A nanobody against a Desulfosarcina cofactor biosynthesis protein

The surface this nanobody covered was a patchwork of short strands, the end of a helix and neighbouring loops, with acidic side chains and exposed backbone. It belonged to a dinitrogenase iron-molybdenum cofactor biosynthesis domain-containing protein from Desulfosarcina. Every structure and binding outcome here was computed rather than measured.

Target sequence: MTKIAIPTFRKRVSPVFDTCKHMLVINCKNGSEVGRESIFLDNMTLNERCRIIENLGVTVIICGGISEAFGKILKCVKIELTNGIAGEVEDVLSAYLDGCLDTPKFYMPGFNPNGERK

Starting nanobody: QVQLVESGGGLVQAGDSLTLSCAASGRTDDIRAMGWFRQHPGKEREFVASIRVALGKPYYADSVKGRFTISRDDVKNMVYLQMNSLKPEDTAVYYCAALNGPRILKSVSDVDYWGQGTQVTVSS

Folding the sequences together gives this model.
């Protein structure tokens, strides 16, 4: 069982993780979605957001913009982080599950993966 | 940065089983997939099996489906290849491989880190 978290704004990946109000958590088994829940994050600090992520057992995050400060906080837990992603949540999730997320159609404006190790 | 060390290779008879192990060390938090490739004498490396670290979903070359099983131990950063019903055609140097990206590890061009290789010889 793998849990994937995607910060959301309406039906799209949130452009900012640090202050987003909603996060979708998808439960996966054998590489396929078996359930999902929506988590409300409004008025939570970065540490509280990290705590919720850890307590939910999230091991994968797919997000848009994320601050350096929050990135450092998240390094204290074992999480596969993919940042700089834009698009419809369902398209992004489907592409991740199929191993096709690493394409320019999902890059945030100005994102350059060549300058990043991930 | 990342070091991959294979073990478990050797000489076996056709029909036997063998388990290969690969230990990852160094900056392992960036590894997104691990897997195995093999190189027959005089040939290029070919994909055998891989597993996505986060999803745990395995992938196999057609030539090994049903006979080989890939698995992973998250705590030890180990990946294993259980090889059953071995054939002389499976004789090769087996390489552990790792990928630092969110995609399926299936091609030599996907590989960011290679192990040194371990010889598997299957005699008739």
């Amino acid at each position: 069982m793998t849990k994937i978290a995607i910060p959301t704004f309406r039906k799209r990946v949130s452009p900012v993780f640090d202050t987003c109000k909603h996060m979708l958590v998808i439960n996966c088994k054998n590489g396929s979605e078996v359930g999902r829940e929506s988590i409300f994050l409004d008025n939570m600090t970065l540490n509280e957001r990290c705590r919720i992520i850890e307590n939910l057992g999230v091991t994968v995050i797919i997000c848009g913009g994320i601050s350096e400060a929050f990135g450092k906080i998240l390094k204290c837990v074992k999480i596969e982080l993919t940042n700089g992603i834009a698009g419809e949540v369902e398209d992004v999730l489907s592409a991740y599950l199929d191993g096709c997320l690493d394409t320019p159609k999902f890059y945030m404006p100005g994102f350059n993966p060549n300058g990043e190790r991930k | 940065q990342v070091q991959l060390v294979e073990s478990g290779g050797g000489l076996v008879q056709a029909g036997d089983s063998l388990t290969l192990s690969c230990a990852a060390s160094g900056r392992t938090d960036d590894i997104r997939a691990m897997g195995w490739f093999r190189q027959h004498p005089g040939k290029e490396r070919e994909f055998v099996a891989s597993i996505r670290v986060a999803l745990g979903k395995p992938y196999y070359a057609d030539s090994v489906k049903g006979r080989f099983t890939i698995s992973r131990d998250d705590v030890k950063n180990m990946v294993y290849l259980q090889m059953n019903s071995l054939k002389p055609e499976d004789t090769a140097v087996y390489y552990c491989a790792a990928l630092n990206g969110p995609r399926i590890l299936k091609s030599v061009s996907d590989v960011d880190y290679w192990g040194q290789g371990t010889q598997v010889t299957v005699s008739s």

Residues are numbered sequentially along each chain, not by an antibody scheme. At the start, the nanobody's Arg32, in the CDR1 loop, reached the target strand running from Glu80 to Thr82. In CDR2, Arg52 and Leu55 met the target helix at Tyr96 and Leu97, while Ala54 touched target Thr2 and Glu80. In CDR3, Arg103 paired with target Asp102, and Ile104 rested against target Gly99.

The first candidate changed arginine 32 to leucine and was predicted to be a weaker binder than the starting design. Arginine had formed a salt bridge with target Glu80 and hydrogen bonds to Thr82 and the Leu81 backbone. Leucine still lay against Glu80, but a hydrocarbon side chain cannot make those polar bonds, which probably explained the loss.

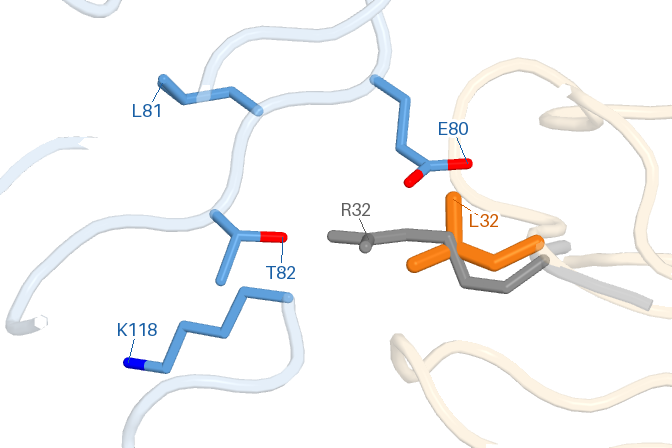
Arginine 32 to leucine, with the old side chain gray, the new one orange, and target residues including Glu80, Leu81 and Thr82 blue. Here and below, any dashes link polar atoms that lie close in one sampled model; the text counts only contacts that most of the models share.

Arginine 32 to glycine with arginine 52 to glutamate was computed to be strongly affinity-reducing. The arginines had bonded to the target's strand and helix, respectively. The variant had no reliable pose, so the loss of those anchors was only a plausible cause.

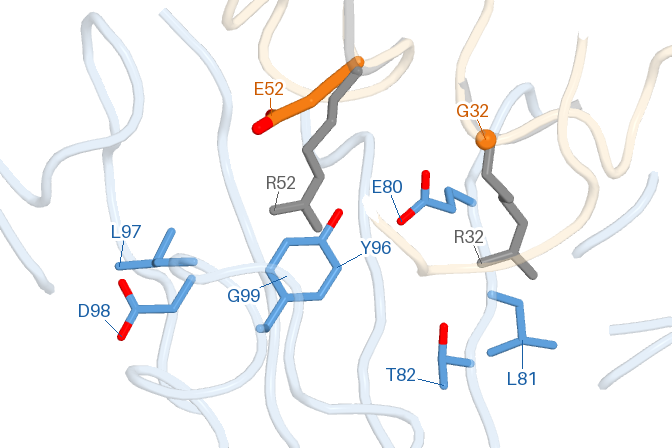
Arginine 32 to glycine and arginine 52 to glutamate, laid onto the earlier pose near target Glu80, Thr82, Tyr96 and Leu97.

When isoleucine 104 to alanine was modelled, the complex was stabilized. Isoleucine had leaned on target Gly99, whereas alanine made a backbone-to-backbone hydrogen bond with it. Binder Lys57 also gained a hydrogen bond to the backbone of target Leu97, and binder Pro102 met target Thr82. The smaller side chain apparently let the surfaces settle closer. This became the best design so far.

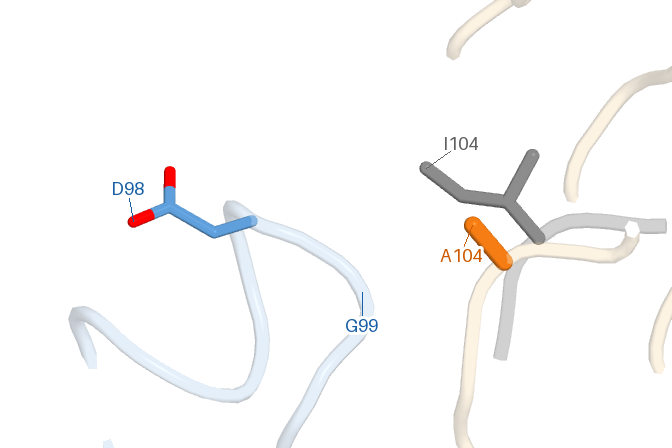
Isoleucine 104 to alanine beside target Asp98 and Gly99.

With arginine 32 to tyrosine and proline 102 to glutamate added, the complex was expected to be far less stable. No trustworthy pose emerged. Tyrosine may have failed to replace arginine's bonds, and glutamate put a negative charge where proline had touched target Thr82 and the acidic Asp102. Either could have been responsible.

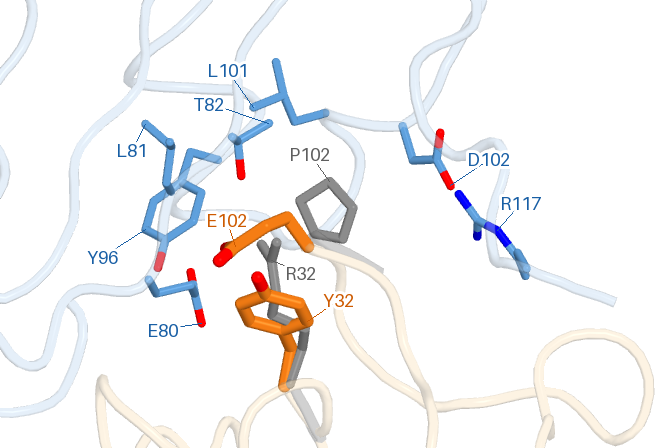
Arginine 32 to tyrosine and proline 102 to glutamate, laid onto the earlier pose near target Glu80, Thr82 and Asp102.

Arginine 103 to glutamate yielded a binder predicted to grip far less firmly than the best design so far. Arginine had formed a salt bridge with target Asp102, despite lying near target Arg117. The new pose was uncertain, but repulsion between glutamate and Asp102 was a likely cause.

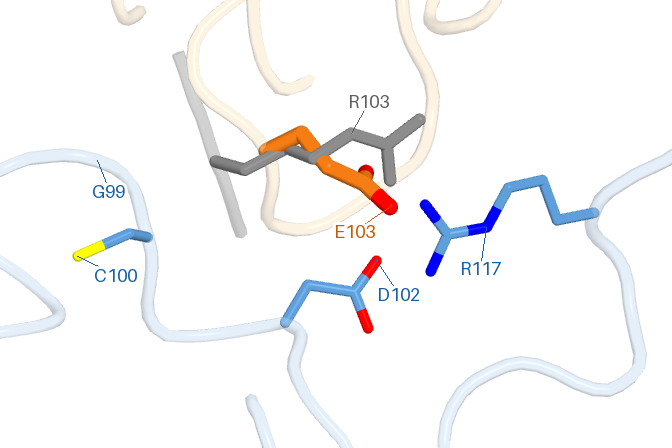
Arginine 103 to glutamate, laid onto the earlier pose near target Asp102 and Arg117.

Against the best design so far, the proline 102 to glutamine candidate was predicted to be about as good a binder. Proline had simply touched target Thr82 and Asp102. Glutamine hydrogen-bonded to target Glu80 and Thr82, and its backbone bonded to that of Leu101 and Asp102, while binder Arg103 lost some packing. The cost of stripping water from polar groups may have offset the new bonds. Proline stayed.

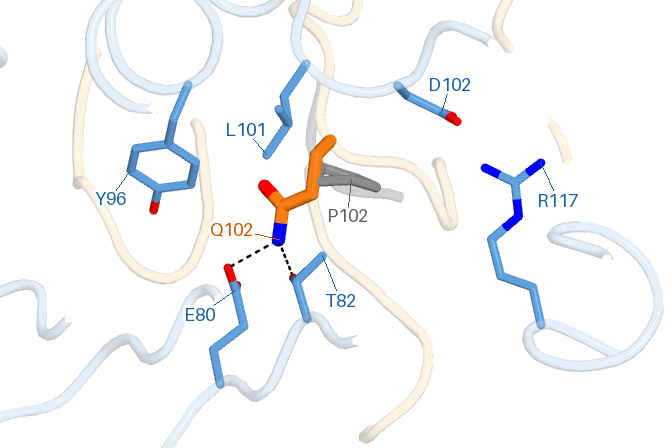
Proline 102 to glutamine among target Glu80, Thr82, Tyr96, Leu101 and Asp102.

The prediction for arginine 32 to histidine with alanine 54 to tyrosine was reduced affinity. Histidine hydrogen-bonded to target Glu80 but lacked arginine's salt bridge and its bonds to Leu81 and Thr82. Tyrosine kept the backbone bond to target Thr2 and added packing against Lys78 and Ile79, while binder Pro102 lost its contacts. The added packing seemingly did not cover the losses.

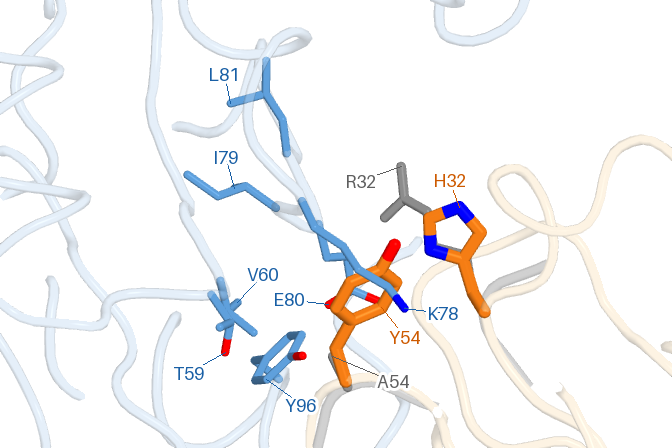
Arginine 32 to histidine and alanine 54 to tyrosine near target Lys78, Ile79, Glu80 and Leu81.

When arginine 52 to glycine and lysine 57 to aspartate were modelled together, the complex was greatly destabilized. The original residues had hydrogen-bonded to the target backbone at Tyr96 and Leu97. Neither new side chain can donate such a bond, a possible explanation, though there was no dependable pose to inspect.

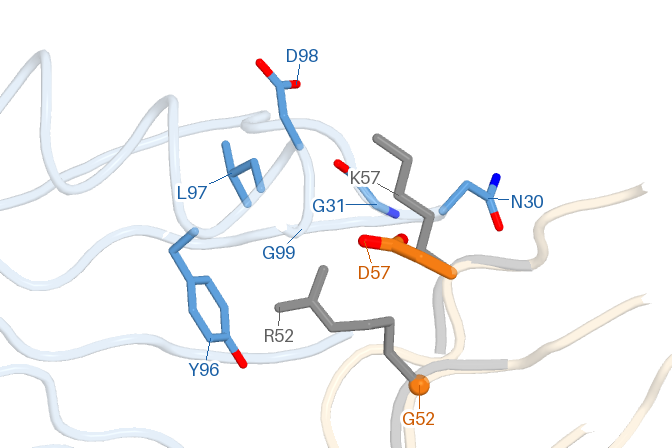
Arginine 52 to glycine and lysine 57 to aspartate, laid onto the earlier pose near target Tyr96, Leu97 and Asp98.

With arginine 103 changed to glutamine, the complex was expected to be about as stable as before. A hydrogen bond replaced the salt bridge to target Asp102. Binder Pro102 gained contact with target Tyr96 and Leu101, while target Glu80 lost its salt bridge to binder Arg32 and its packing with Ala54. Position 103 thus seemed able to do without a positive charge. The mutation was not kept.

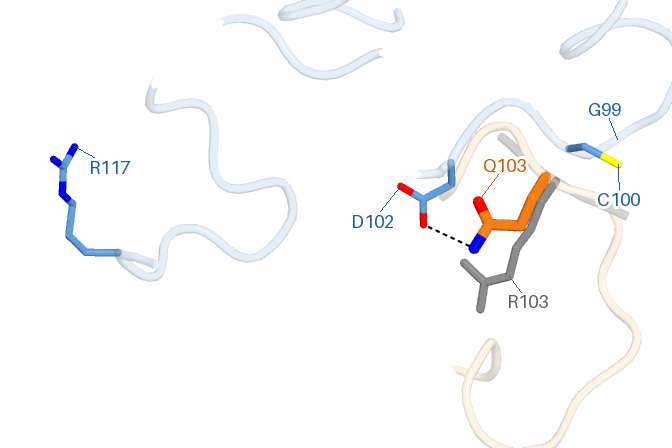
Arginine 103 to glutamine beside target Asp102 and Arg117.

Lysine 57 to glutamate with glycine 101 to isoleucine gave a binder predicted to hold the target less firmly. Glutamate lost lysine's backbone hydrogen bond and only grazed target Gly31 and Leu97. Isoleucine lay against target Asp102 and Arg117, where glycine had made little contact, but binder Pro102 came away from target Thr82. The two mutations' effects could not be separated.

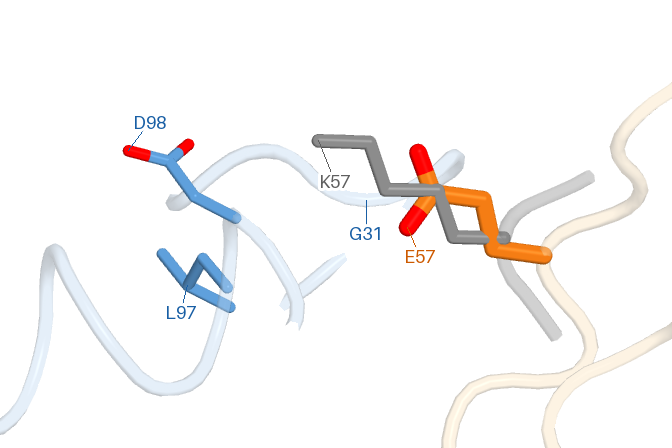
Lysine 57 to glutamate near target Gly31, Leu97 and Asp98.

Compared with the best design so far, the leucine 55 to phenylalanine candidate was predicted to be a much weaker binder. Leucine had nestled among target Gly31, Tyr96 and Leu97. The variant could not be placed with confidence, perhaps because the rigid ring was too large for that space.

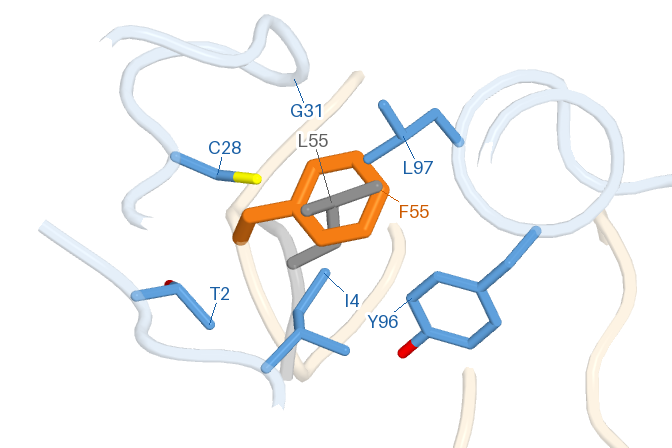
Leucine 55 to phenylalanine, laid onto the earlier pose near target Thr2, Cys28, Gly31, Tyr96 and Leu97.

Tyrosine 59 to asparagine with alanine 104 to threonine was computed to be affinity-reducing. Tyrosine, in CDR2, had brushed target Leu97, Asp98 and Gly99, whereas asparagine made no lasting contact. Threonine kept the backbone bond to Gly99. These small differences did not clearly explain the result.

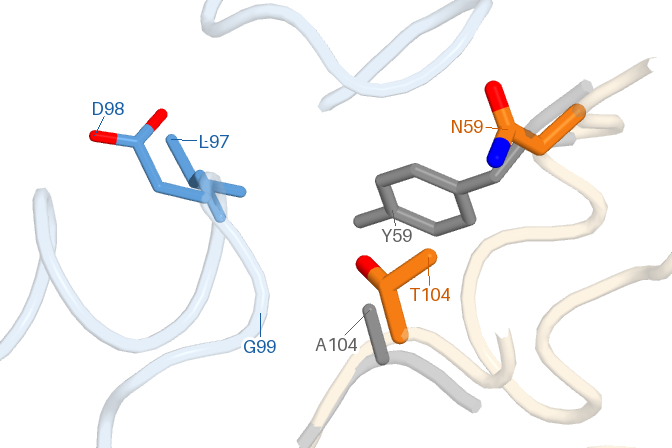
Tyrosine 59 to asparagine and alanine 104 to threonine near target Leu97, Asp98 and Gly99.

Modelling proline 58 to threonine with aspartate 112 to asparagine gave a more stable complex. The contacts did not explain why. Position 58, in CDR2, had no consistent target contact before or after, and position 112, in CDR3, merely lost a faint touch with target Arg117. An effect on loop shape or overall charge was possible. Both mutations were carried forward, alongside Ala104, in the new best design so far.

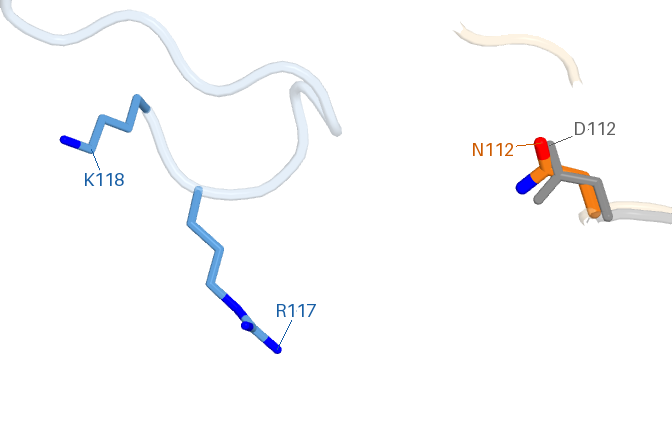
Aspartate 112 to asparagine with target Arg117 and Lys118.

If the binder acquired proline 102 to tyrosine and alanine 104 to tyrosine, the complex was expected to be much less stable. Tyr102 still touched target Thr82 but not Asp102, Tyr104 lost the backbone bond to target Gly99, and binder Arg32 lost its bond to target Thr82. The added bulk may have held the surfaces apart.

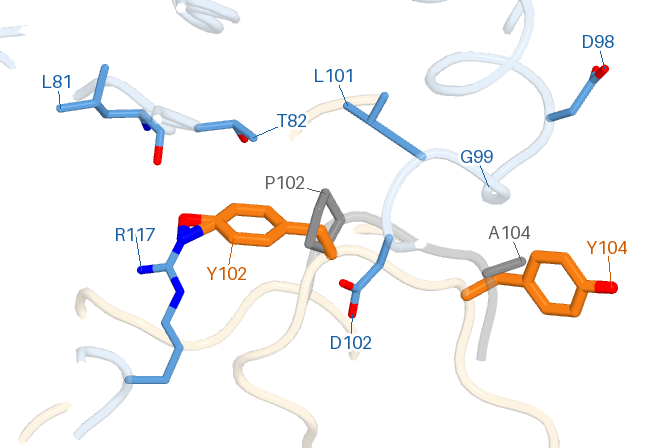
Proline 102 to tyrosine and alanine 104 to tyrosine near target Thr82, Asp98, Gly99 and Asp102.

Lysine 57 to arginine yielded a predicted grip less firm than that of the best design so far. Arginine kept the bond to target Leu97 and added a salt bridge with Asp98. However, lysine's packing against target Gly31 disappeared, as did binder Arg52's bond to the Leu97 backbone. The new charge pair apparently did not repay those losses.

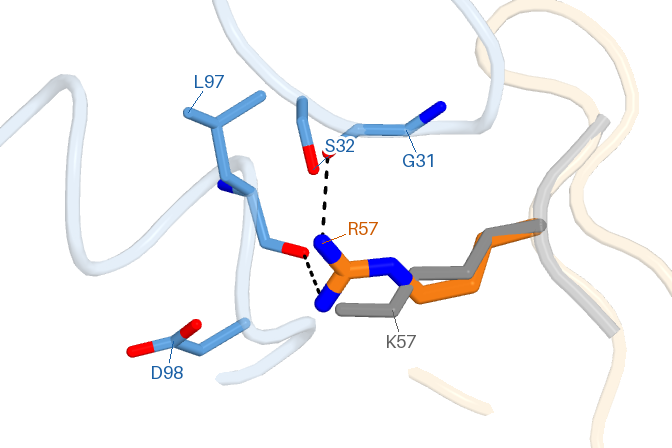
Lysine 57 to arginine beside target Gly31, Leu97 and Asp98.

The candidate reverting alanine 104 to isoleucine and asparagine 112 to aspartate was predicted to bind far more weakly than the best design so far. Isoleucine touched target Gly99 without the backbone bond. Binder Lys57 lost its bond to target Leu97, and binder Pro102 left target Thr82, while position 112 made no stable contact either way. This mirrored the earlier single mutation at 104, suggesting that isoleucine contributed, though aspartate may have too.

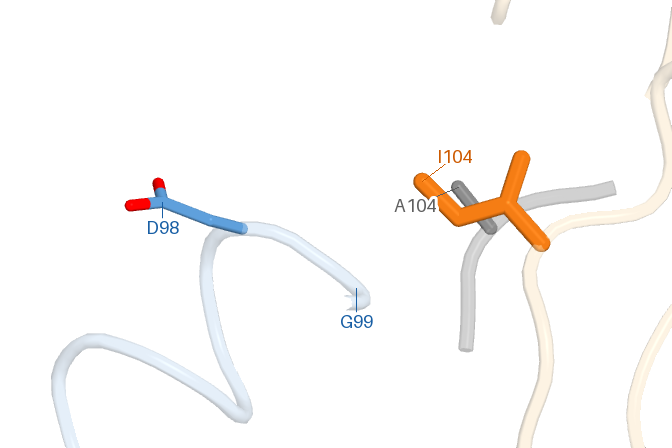
Alanine 104 to isoleucine beside target Asp98 and Gly99.

The best design overall combined isoleucine 104 to alanine, proline 58 to threonine and aspartate 112 to asparagine. It was predicted to bind far better than the starting nanobody, with a confidently modelled interface.

Final nanobody: QVQLVESGGGLVQAGDSLTLSCAASGRTDDIRAMGWFRQHPGKEREFVASIRVALGKTYYADSVKGRFTISRDDVKNMVYLQMNSLKPEDTAVYYCAALNGPRALKSVSDVNYWGQGTQVTVSS

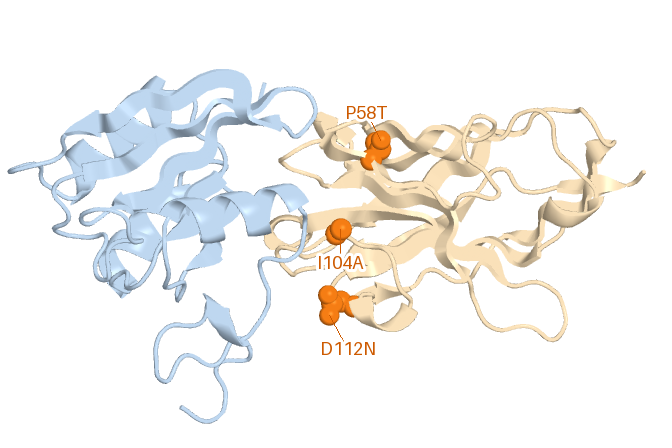
The final complex, with the target pale blue, the binder pale orange, and binder Thr58, Ala104 and Asn112 side chains as orange spheres.

The predictions favored a binder that offered hydrogen bonds to this target's exposed backbone: Arg32 at the target's Glu80 to Thr82 strand, and Arg52 and Lys57 at its Tyr96 and Leu97. They also favored a close fit, with leucine at binder position 55 and a small alanine at 104, whose backbone could reach target Gly99. Proline or glutamine served at binder position 102, and arginine or glutamine at 103, facing target Asp102. Binder Thr58 and Asn112 were favored as a pair, for unclear reasons.

The predictions argued against replacing binder Arg32, and against phenylalanine at 55, arginine at 57, glutamate at 103 or isoleucine at 104. Acidic residues at 52, 57 and 102 and tyrosines at 102 and 104 also fared poorly, though only ever tested in pairs. On this surface, extra contacts brought no predicted gain when they came at the expense of existing ones.